The target is a helix-hairpin-helix domain-containing protein from Prolixibacteraceae.

Target sequence (residues unprefixed): MEAKGDDLTKLTGVGPKLAEILVEGGFTSYAEIAAASAEAIQKVLESAGSRYASKDPAPWIEEAKGLA

Starting antibody Fv (heavy chain H: and light chain L:, each numbered sequentially): VH: QVQLQQSGAELVKPGASVKLSCKASGYTFTSYYMQWVKQRPGQGLEWIGEIRPKNGITNYNQKFKGKATLTVDTSSSTAYMQLSSLTSEDSAVYYCANGNNALEYWGQGTTLTVSS VL: DVVMTQTPLSLPVSLGDQASISCRSSQSDDDDEEDIPLHWYLQKPGQSPKLLIYKVSNRASGVPDRFSGSGSGTDFTLKISRVEAEDLGVYFCSQRGVGSVTFGGGTKLEIK

Predicted starting complex, target first:
């Protein structure tokens, strides 16, 4: 059985609400974020509403590669 | 200069539908969500929902699901809100406003009166 | 969902006074220090609302520096250092959540 996901709030600029959005969107670990396209993460952000749609996931993807 | 020009006042009968418009100019229409707000006389502001003009994604206040439908026409830089099954509770001023967090620029409002 | 409570409902002042308006949310919507989605609007009589302060403390374009916003968590304040006649109207706070926006009930600033 898979372990719990990673603490996504360790990514710079990812707070508790954004972390929940990412998890509900299927991004539960640094490895999953590191392997994602920016486009895939951006679709999750757009569905969460205008507050999150303008955020740039590219830095998170790079940071997650170092944490994975 | 950012401008949001809303359609004129509407007088309609209960049970009908109405489609309100909001024509945007002075900015890149597809870069900002369009927001819709209701204000009844003597009452505060209620957020109805928002639409992303780039791809039509919407978010609605639960209270307005089934009542309001948001659409856009990017070729004319116009946002629309259709209100269905009108009752006297729908009589209000309706505003559009643009913004991705705060509601940055607001239209002049459209007065809707639902009366028999 | 989130409830935004503004106090007072009516705030009578003399011109030149300092005014202070409180906005309290039922739950925090902070995600990080730069993204506190708490905003203030002014609706003058017969007009549309206009953005006054965004993200707690940032003045919108053209807003005089006598307006200031502060707060964190669930408690926020709008201050007007010296009230002028053009400042009269109804002030609304708002908080943007995930796919939602909630407004406070409004505070009417008026001359006593």
């Amino acid at each position: 059985m898979e372990a719990k996901g990673d603490d996504l709030t360790k990514l710079t600029g990812v707070g508790p609400k954004l972390a929940e959005i990412l998890v509900e969107g299927g991004f539960t670990s640094y490895a999953e974020i590191a392997a994602a396209s920016a486009e895939a993460i951006q679709k999750v952000l757009e569905s969460a509403g205008s507050r999150y749609a303008s955020k740039d996931p590219a830095p998170w993807i790079e940071e997650a590669k170092g944490l994975a | 200069q950012v401008q949001l020009q809303q359609s004129g006042a509407e007088l309609v009968k209960p049970g009908a539908s109405v489609k309100l418009s909001c024509k945007a100019s002075g900015y890149t229409f597809t870069s900002y969500y369009m927001q819709w707000v209701k204000q009844r006389p003597g009452q505060g502001l209620e957020w109805i929902g928002e639409i992303r003009p780039k791809n039509g994604i919407t978010n609605y206040n639960q209270k307005f699901k089934g009542k309001a439908t948001l659409t856009v026409d990017t070729s004319s830089s116009t946002a629309y809100m259709q209100l269905s099954s009108l009752t006297s509770e729908d009589s209000a001023v309706y505003y559009c406003a643009n913004g991705n967090n705060a509601l940055e620029y607001w239209g002049q409002g459209t007065t809707l009166t639902v009366s028999s | 969902d989130v409830v935004m409570t503004q106090t007072p409902l009516s705030l009578p002042v003399s011109l030149g006074d300092q005014a202070s308006i409180s906005c309290r949310s039922s739950q925090s919507d902070d995600d990080d220090e730069e993204d506190i989605p708490l905003h203030w609007y002014l609706q003058k009589p017969g007009q549309s609302p206009k953005l006054l302060i965004y993200k707690v403390s940032n003045r919108a374009s053209g807003v005089p520096d006598r307006f200031s916003g502060s707060g964190s968590g669930t408690d926020f304040t709008l201050k007007i250092s010296r009230v002028e006649a053009e400042d009269l109207g109804v002030y609304f706070c708002s908080q943007r959540g995930v796919g939602s926006v909630t407004f406070g009930g409004g505070t009417k600033l008026e001359i006593k």

All structures and binding changes here come from a model's predictions for each variant, not from measurements.

## Candidate 1

H:Tyr32Asn + H:Tyr33Phe + L:Gly99Arg is predicted to boost binding. L:Arg99 trades glycine's backbone hydrogen bond with target Ala48 for one to the Ser47 backbone, and rests against both residues. H:Phe33 still covers Ser50 and Ala53, while H:32 has no steady contact either way. The arginine's added surface may help, though its contribution is not isolated. This candidate becomes the parent.

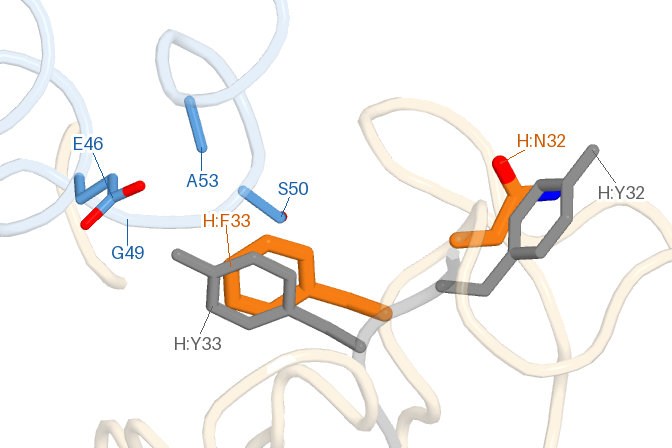
H:Tyr33Phe + H:Tyr32Asn with target Glu46, Gly49, Ser50 and Ala53, showing old side chains in gray, new ones in orange and target residues in blue. Each close-up shows one of several predicted models, with close polar atoms joined by dashes; the text follows the consensus of the predictions, so the two can differ.

## Candidate 2

For L:Pro37Thr + L:Gly97Trp + L:Val98Phe, the predicted effect is strongly negative. L:Phe98 extends valine's contacts with Ile21 and Ala48 to Lys17 and Tyr52, while the other two positions meet Arg51 as before. L:Asp29 switches its salt bridge from Lys17 to Arg51. The added bulk may disturb neighboring loops, and the parent stays.

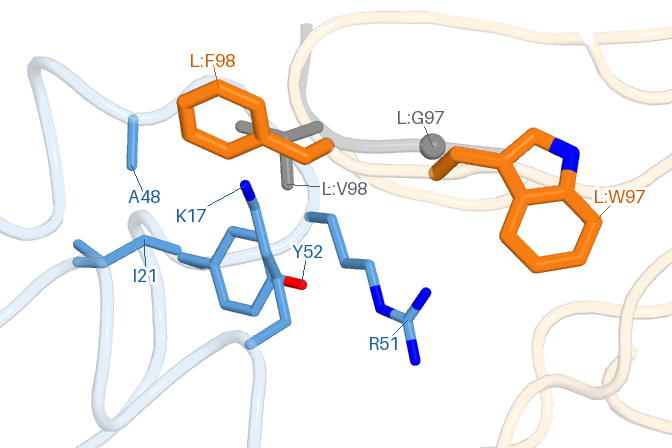
L:Val98Phe + L:Gly97Trp with target Lys17, Ile21, Ala48, Arg51 and Tyr52.

## Candidate 3

With H:Phe33Asn + H:Glu50Leu + L:Pro37Tyr, the antibody is far less likely to bind, by the model. It cannot be placed reliably, so its new contacts are unknown. Plausibly, target Ser50 loses too much at once: the parent's H:Phe33 ring and hydrogen bonds from H:Glu50 that leucine cannot supply.

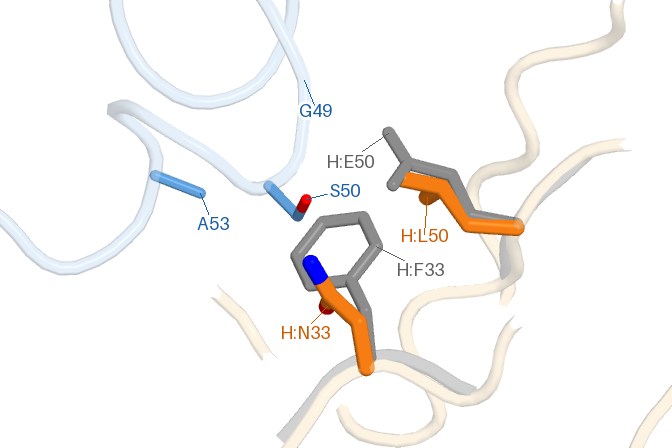
H:Glu50Leu + H:Phe33Asn laid onto the parent's pose, with target Gly49, Ser50 and Ala53.

## Candidate 4

L:Asp29Tyr + L:Asp32Thr is computed to be highly unfavorable. Tyrosine gives up the salt bridge to Lys17 and the backbone hydrogen bond to Arg51, and L:Thr32 only grazes Pro16. The binder shifts, and L:Asp31 loses contacts with Gly15 and Lys17, suggesting that this acidic loop helps position it.

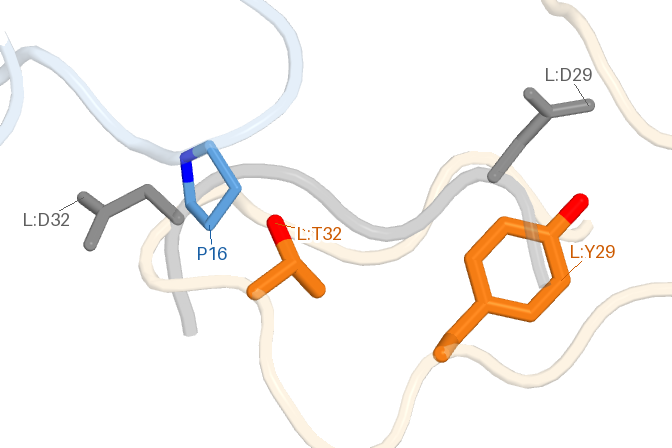
L:Asp29Tyr + L:Asp32Thr near target Pro16, with the parent laid onto the new pose.

## Candidate 5

H:Glu50Tyr + L:Asp35Gln + L:Arg99Asn is predicted to diminish binding sharply. No dependable complex emerges. In the parent, these positions hydrogen-bond to Ser50, pair with Arg51 and lie against Ser47 and Ala48, respectively, so several anchors may be lost together.

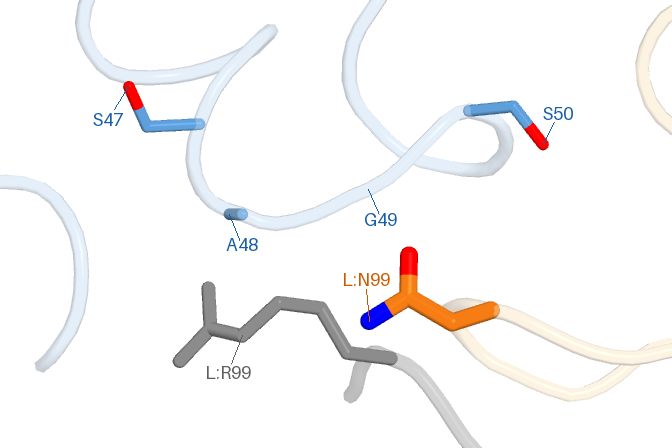
L:Arg99Asn with target Ser47, Ala48, Gly49 and Ser50.

## Candidate 6

The predicted effect of L:Asp30Glu + L:Pro37Leu + L:Gly97Tyr is negative. L:Glu30 loses already faint contacts, L:Leu37 still meets Arg51, and L:Tyr97 adds a backbone hydrogen bond to it. However, H:Asn100 and L:Asp29 lose their backbone bonds to Arg51, so larger neighbors may unsettle that network.

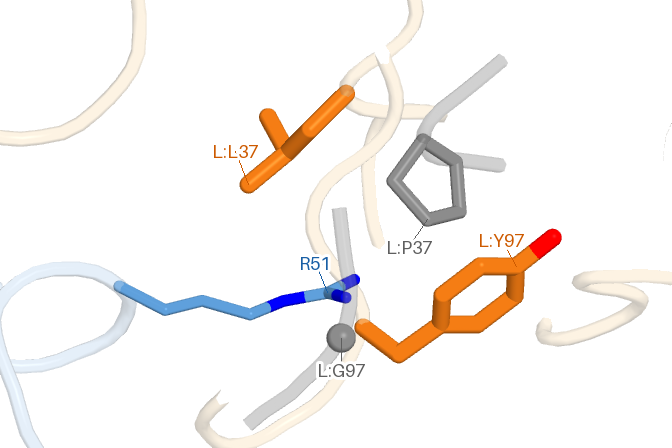
L:Pro37Leu + L:Gly97Tyr beside target Arg51.

## Candidate 7

By the model, H:Phe33Tyr + L:Val98Glu + L:Val101Ile makes binding much less likely. The restored tyrosine hydrogen-bonds to the Glu46 backbone, and L:101 still has no steady contact. L:Glu98 loses Ala48 and puts a charge against nonpolar Ile21, a plausible source of the penalty.

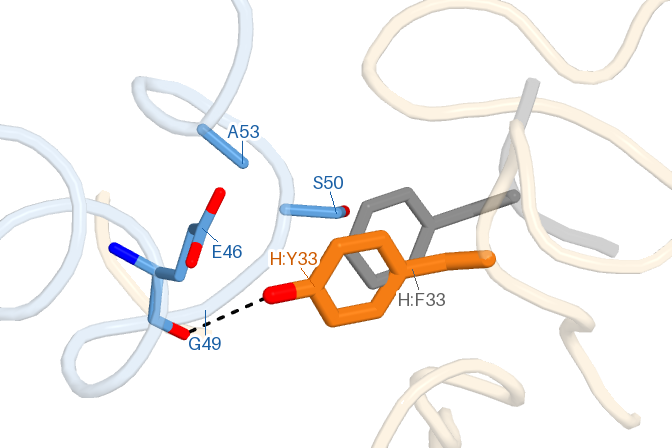
H:Phe33Tyr with target Glu46, Gly49, Ser50 and Ala53.

## Candidate 8

H:Asn100Gly + L:Val101Ile is computed to be favorable and becomes the parent. Glycine keeps the backbone hydrogen bond to Ser50 but drops asparagine's packing there and its bond with Arg51. L:Ile101 makes no steady contact. Elsewhere, L:Asp32 reaches Gly13 and L:Val98 reaches Lys17, while L:Asp29 loses its Lys17 salt bridge. These mixed changes do not clearly explain the gain.

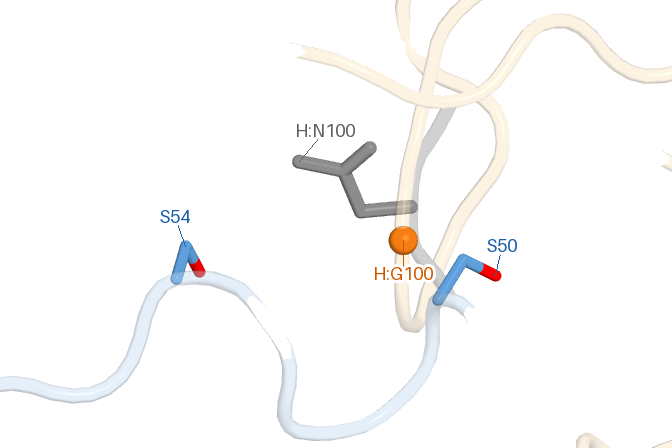
H:Asn100Gly with target Ser50 and Ser54.

## Candidate 9

H:Glu50Asp + L:Asp30Asn + L:Asp32Asn is predicted to diminish binding. The shorter H:Asp50 bonds to the side chain of target Ser50 but no longer to its backbone. The asparagines remove two negative charges, and L:32 moves from Gly13 to Gly15. Lost reach or lost charge could be responsible.

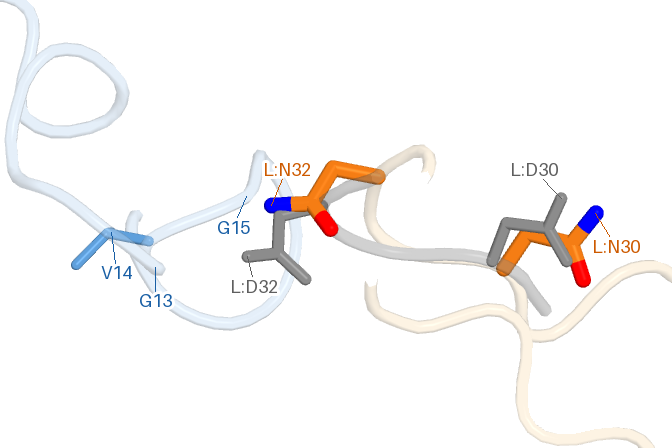
L:Asp32Asn + L:Asp30Asn with target Gly13, Val14 and Gly15.

## Candidate 10

H:Arg52Met + L:Arg96Tyr + L:Val98Asn has a negative predicted effect. Methionine still lies against Glu46, and H:Lys54 takes over the salt bridge. L:Tyr96 bonds to the Ala48 backbone instead of Ser50 and Arg51, while L:Asn98 loses valine's contact with Lys17. The light-chain losses seem the likelier cause.

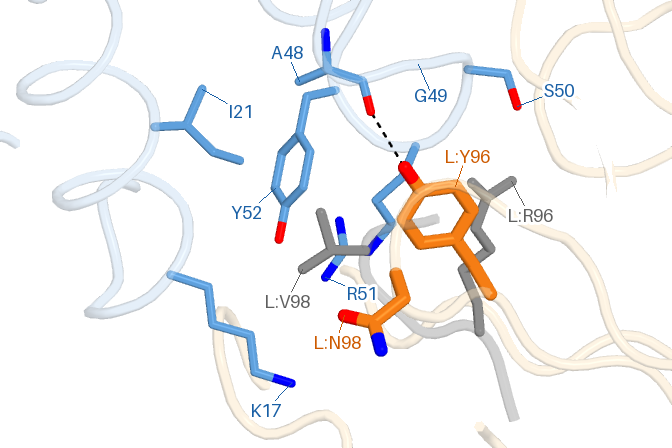
L:Arg96Tyr + L:Val98Asn with target Lys17, Ile21, Ala48, Ser50 and Arg51.

## Candidate 11

The combination H:Gly100Thr + L:Asp29Glu + L:Arg99Ala is computed to be unfavorable. L:Glu29 gains a salt bridge with Lys17, but H:Thr100 loses the backbone bond to Ser50, and L:Ala99 merely brushes Ala48, which arginine both covers and hydrogen-bonds to. These losses may outweigh the new charge pair.

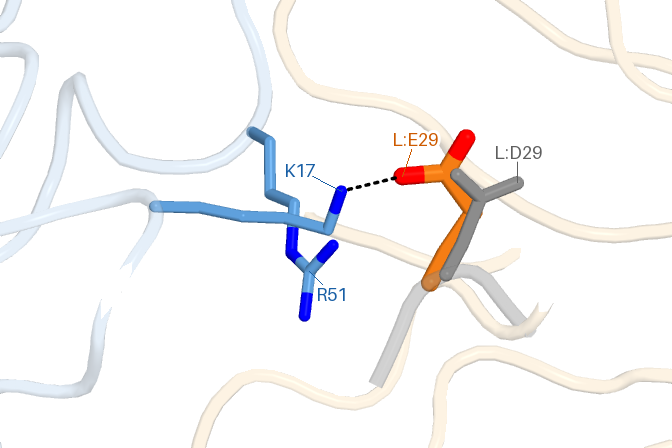
L:Asp29Glu with target Lys17 and Arg51.

## Candidate 12

With H:Arg52Leu + L:Pro37Gly + L:Arg96Asn, the antibody is more likely to bind, by the model. Leucine stays against Glu46, which picks up H:Lys54, H:Asn55 and H:Ile57 as partners. L:Asn96 preserves the hydrogen bonds to Ser50 and Arg51, while L:Gly37 nearly lets go of Arg51. Less bulk and positive charge around that target arginine may be the benefit. All three substitutions pass into the new parent.

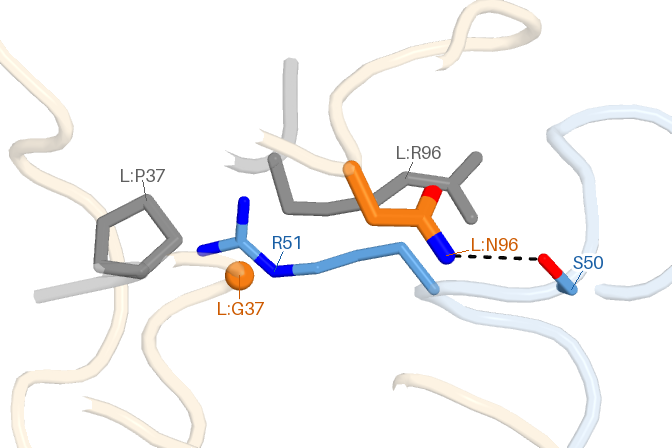
L:Arg96Asn + L:Pro37Gly with target Ser50 and Arg51.

## Candidate 13

For H:Phe33Trp + L:Asp35Leu + L:Gly97Leu, the predicted effect is negative. Tryptophan adds contact with Glu46, and L:97 remains peripheral. L:Leu35 exchanges the Lys55 salt bridge for packing against Leu18, Tyr52 and Lys55, while L:Asp31 loses its bond to Tyr52. Extra nonpolar contact apparently fails to repay the polar losses.

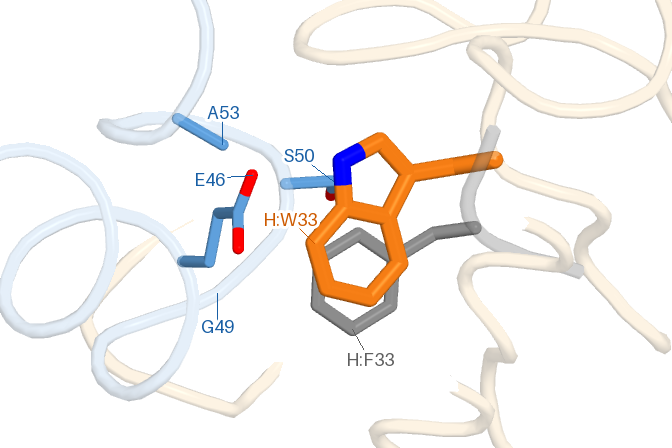
H:Phe33Trp with target Glu46, Gly49, Ser50 and Ala53.

## Candidate 14

H:Asn55His + L:Asp35Gln + L:Arg99Thr is predicted to diminish binding greatly. Histidine loses the hydrogen bond to Glu46. Glutamine gains a bond to the Gly13 backbone but forfeits the Lys55 salt bridge, and threonine keeps Ala48 but loses Glu24 and Ser47. The cost probably accumulates across these sites.

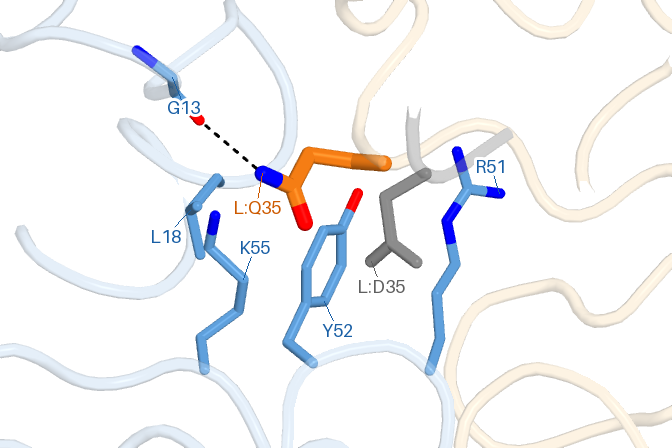
L:Asp35Gln with target Gly13, Leu18, Arg51, Tyr52 and Lys55.

## Candidate 15

By the model, binding is less likely with H:Asn59Met + H:Gly100Leu + L:Asp31Trp. The parent's L:Asp31 hydrogen-bonds to Tyr52 and the backbone of Lys17 and Leu18, near a helix start where exposed amides typically suit a carboxylate. Tryptophan only leans on Pro16. That loss probably matters more than methionine's new packing against Gly49 or leucine's glancing contact with Ser54.

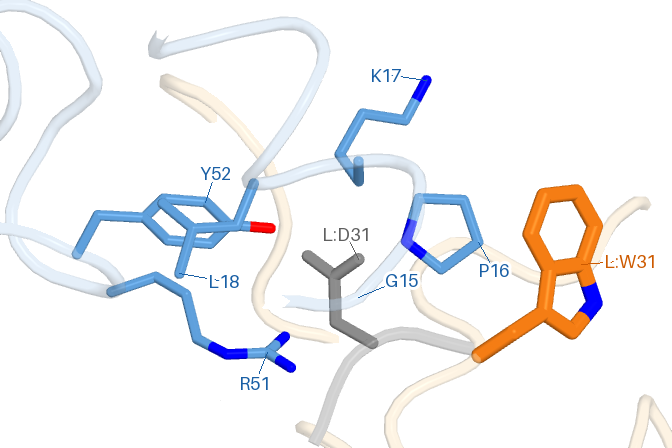
L:Asp31Trp with target Gly15, Pro16, Lys17, Leu18 and Tyr52.

## Candidate 16

H:Glu50Asp + L:Asn96Glu + L:Ile101Phe is computed to be strongly unfavorable. H:Asp50 loses both hydrogen bonds to target Ser50. L:Glu96 keeps asparagine's contacts and adds a bond to the Arg51 backbone, while L:101 still only skims Ser50. As in candidate 9, the shortened acid at H:50 is a reasonable suspect.

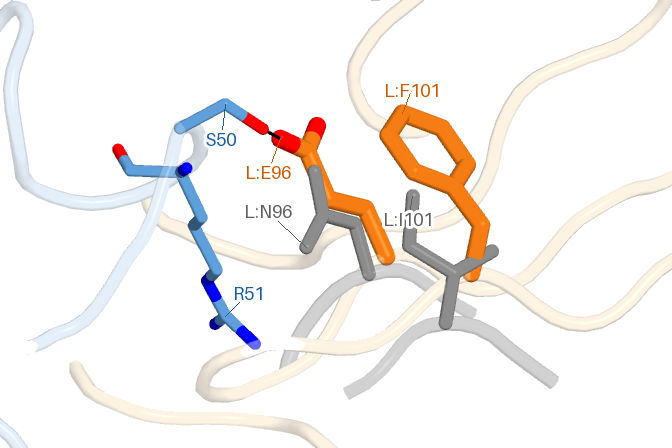
L:Asn96Glu + L:Ile101Phe with target Ser50 and Arg51.

## Candidate 17

The predicted effect of H:Asn101Ser + L:Gly37Val + L:Arg99Lys is negative. Serine leaves Arg51 as valine moves against it, and L:Asn96 loses its bond to Ser50. Lysine retains Ala48 but not Glu24 or Ser47, suggesting that positive charge alone cannot replace arginine's longer, forked side chain.

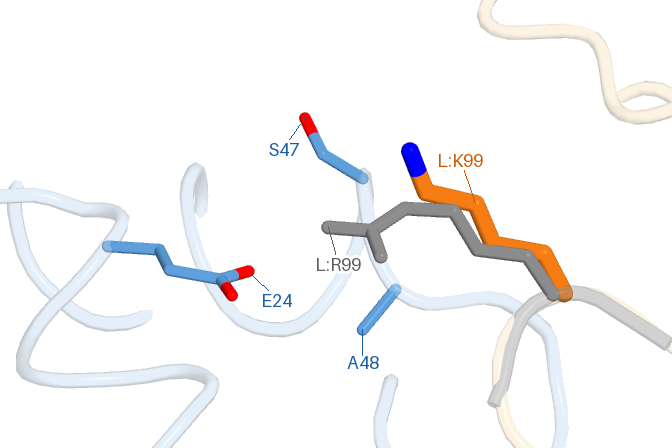
L:Arg99Lys with target Glu24, Ser47 and Ala48.

## Candidate 18

H:Leu52Val + H:Gly100Tyr + L:Gly37Arg is predicted to diminish binding. Valine keeps the Glu46 contact and tyrosine settles against Ser54. L:Arg37 adds hydrogen bonds but brings a positive charge close to target Arg51, which loses its bond from the L:Asn96 backbone. Repulsion and crowding may outweigh the additions.

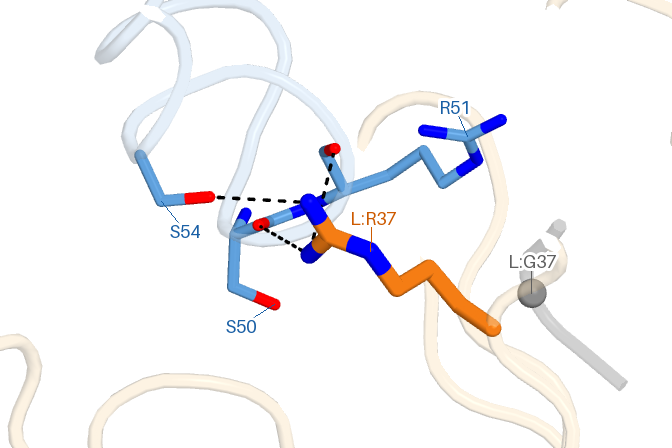
L:Gly37Arg with target Ser50, Arg51 and Ser54.

## The resulting design

Candidate 12 is the best overall, combining its substitutions with those of candidates 1 and 8. By the model, it is far more likely to bind than the starting antibody, and its interface is confidently predicted.

Final sequence: VH: QVQLQQSGAELVKPGASVKLSCKASGYTFTSNFMQWVKQRPGQGLEWIGEILPKNGITNYNQKFKGKATLTVDTSSSTAYMQLSSLTSEDSAVYYCANGGNALEYWGQGTTLTVSS VL: DVVMTQTPLSLPVSLGDQASISCRSSQSDDDDEEDIGLHWYLQKPGQSPKLLIYKVSNRASGVPDRFSGSGSGTDFTLKISRVEAEDLGVYFCSQNGVRSITFGGGTKLEIK

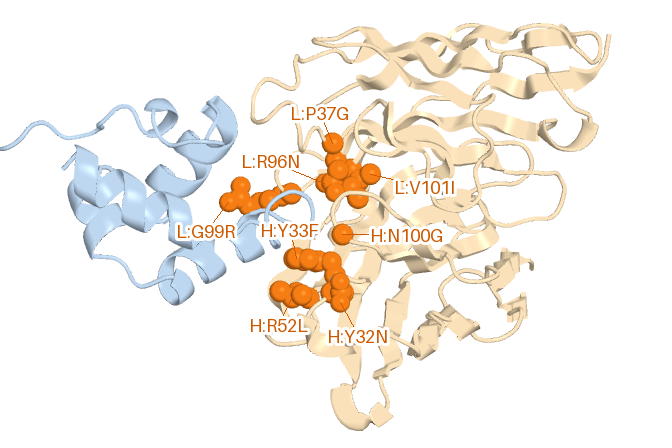
The final complex, with the target in pale blue, the binder in pale orange and side chains that differ from the start as orange spheres.

## What the predictions favor

Because substitutions always come in groups, preferences at single positions are inferences. The predictions favor enclosing target Ser50 and Arg51 with phenylalanine at H:33, the full reach of glutamate at H:50, and neutral polar side chains at H:Gln35, H:Asn101 and L:Asn96. Glycine suits L:37, L:97 and H:100 nearby.

On one flank, they favor an acidic light-chain loop, with L:Asp31 at the Lys17 and Leu18 backbone, L:Asp29 at Arg51, and L:Asp32 and L:Asp35 at Lys55. Compact, nonpolar L:Val98 fits against Lys17, Ile21 and Tyr52, while L:Arg99 spans Glu24, Ser47 and Ala48. Target Glu46 accepts leucine at H:52 when H:Lys54 and H:Asn55 supply polar partners.

The predictions disfavor shortening or neutralizing H:Glu50, replacing L:Arg99, stripping acids from the light-chain loop, making L:98 polar or bulky, and crowding target Arg51 with large or positively charged side chains.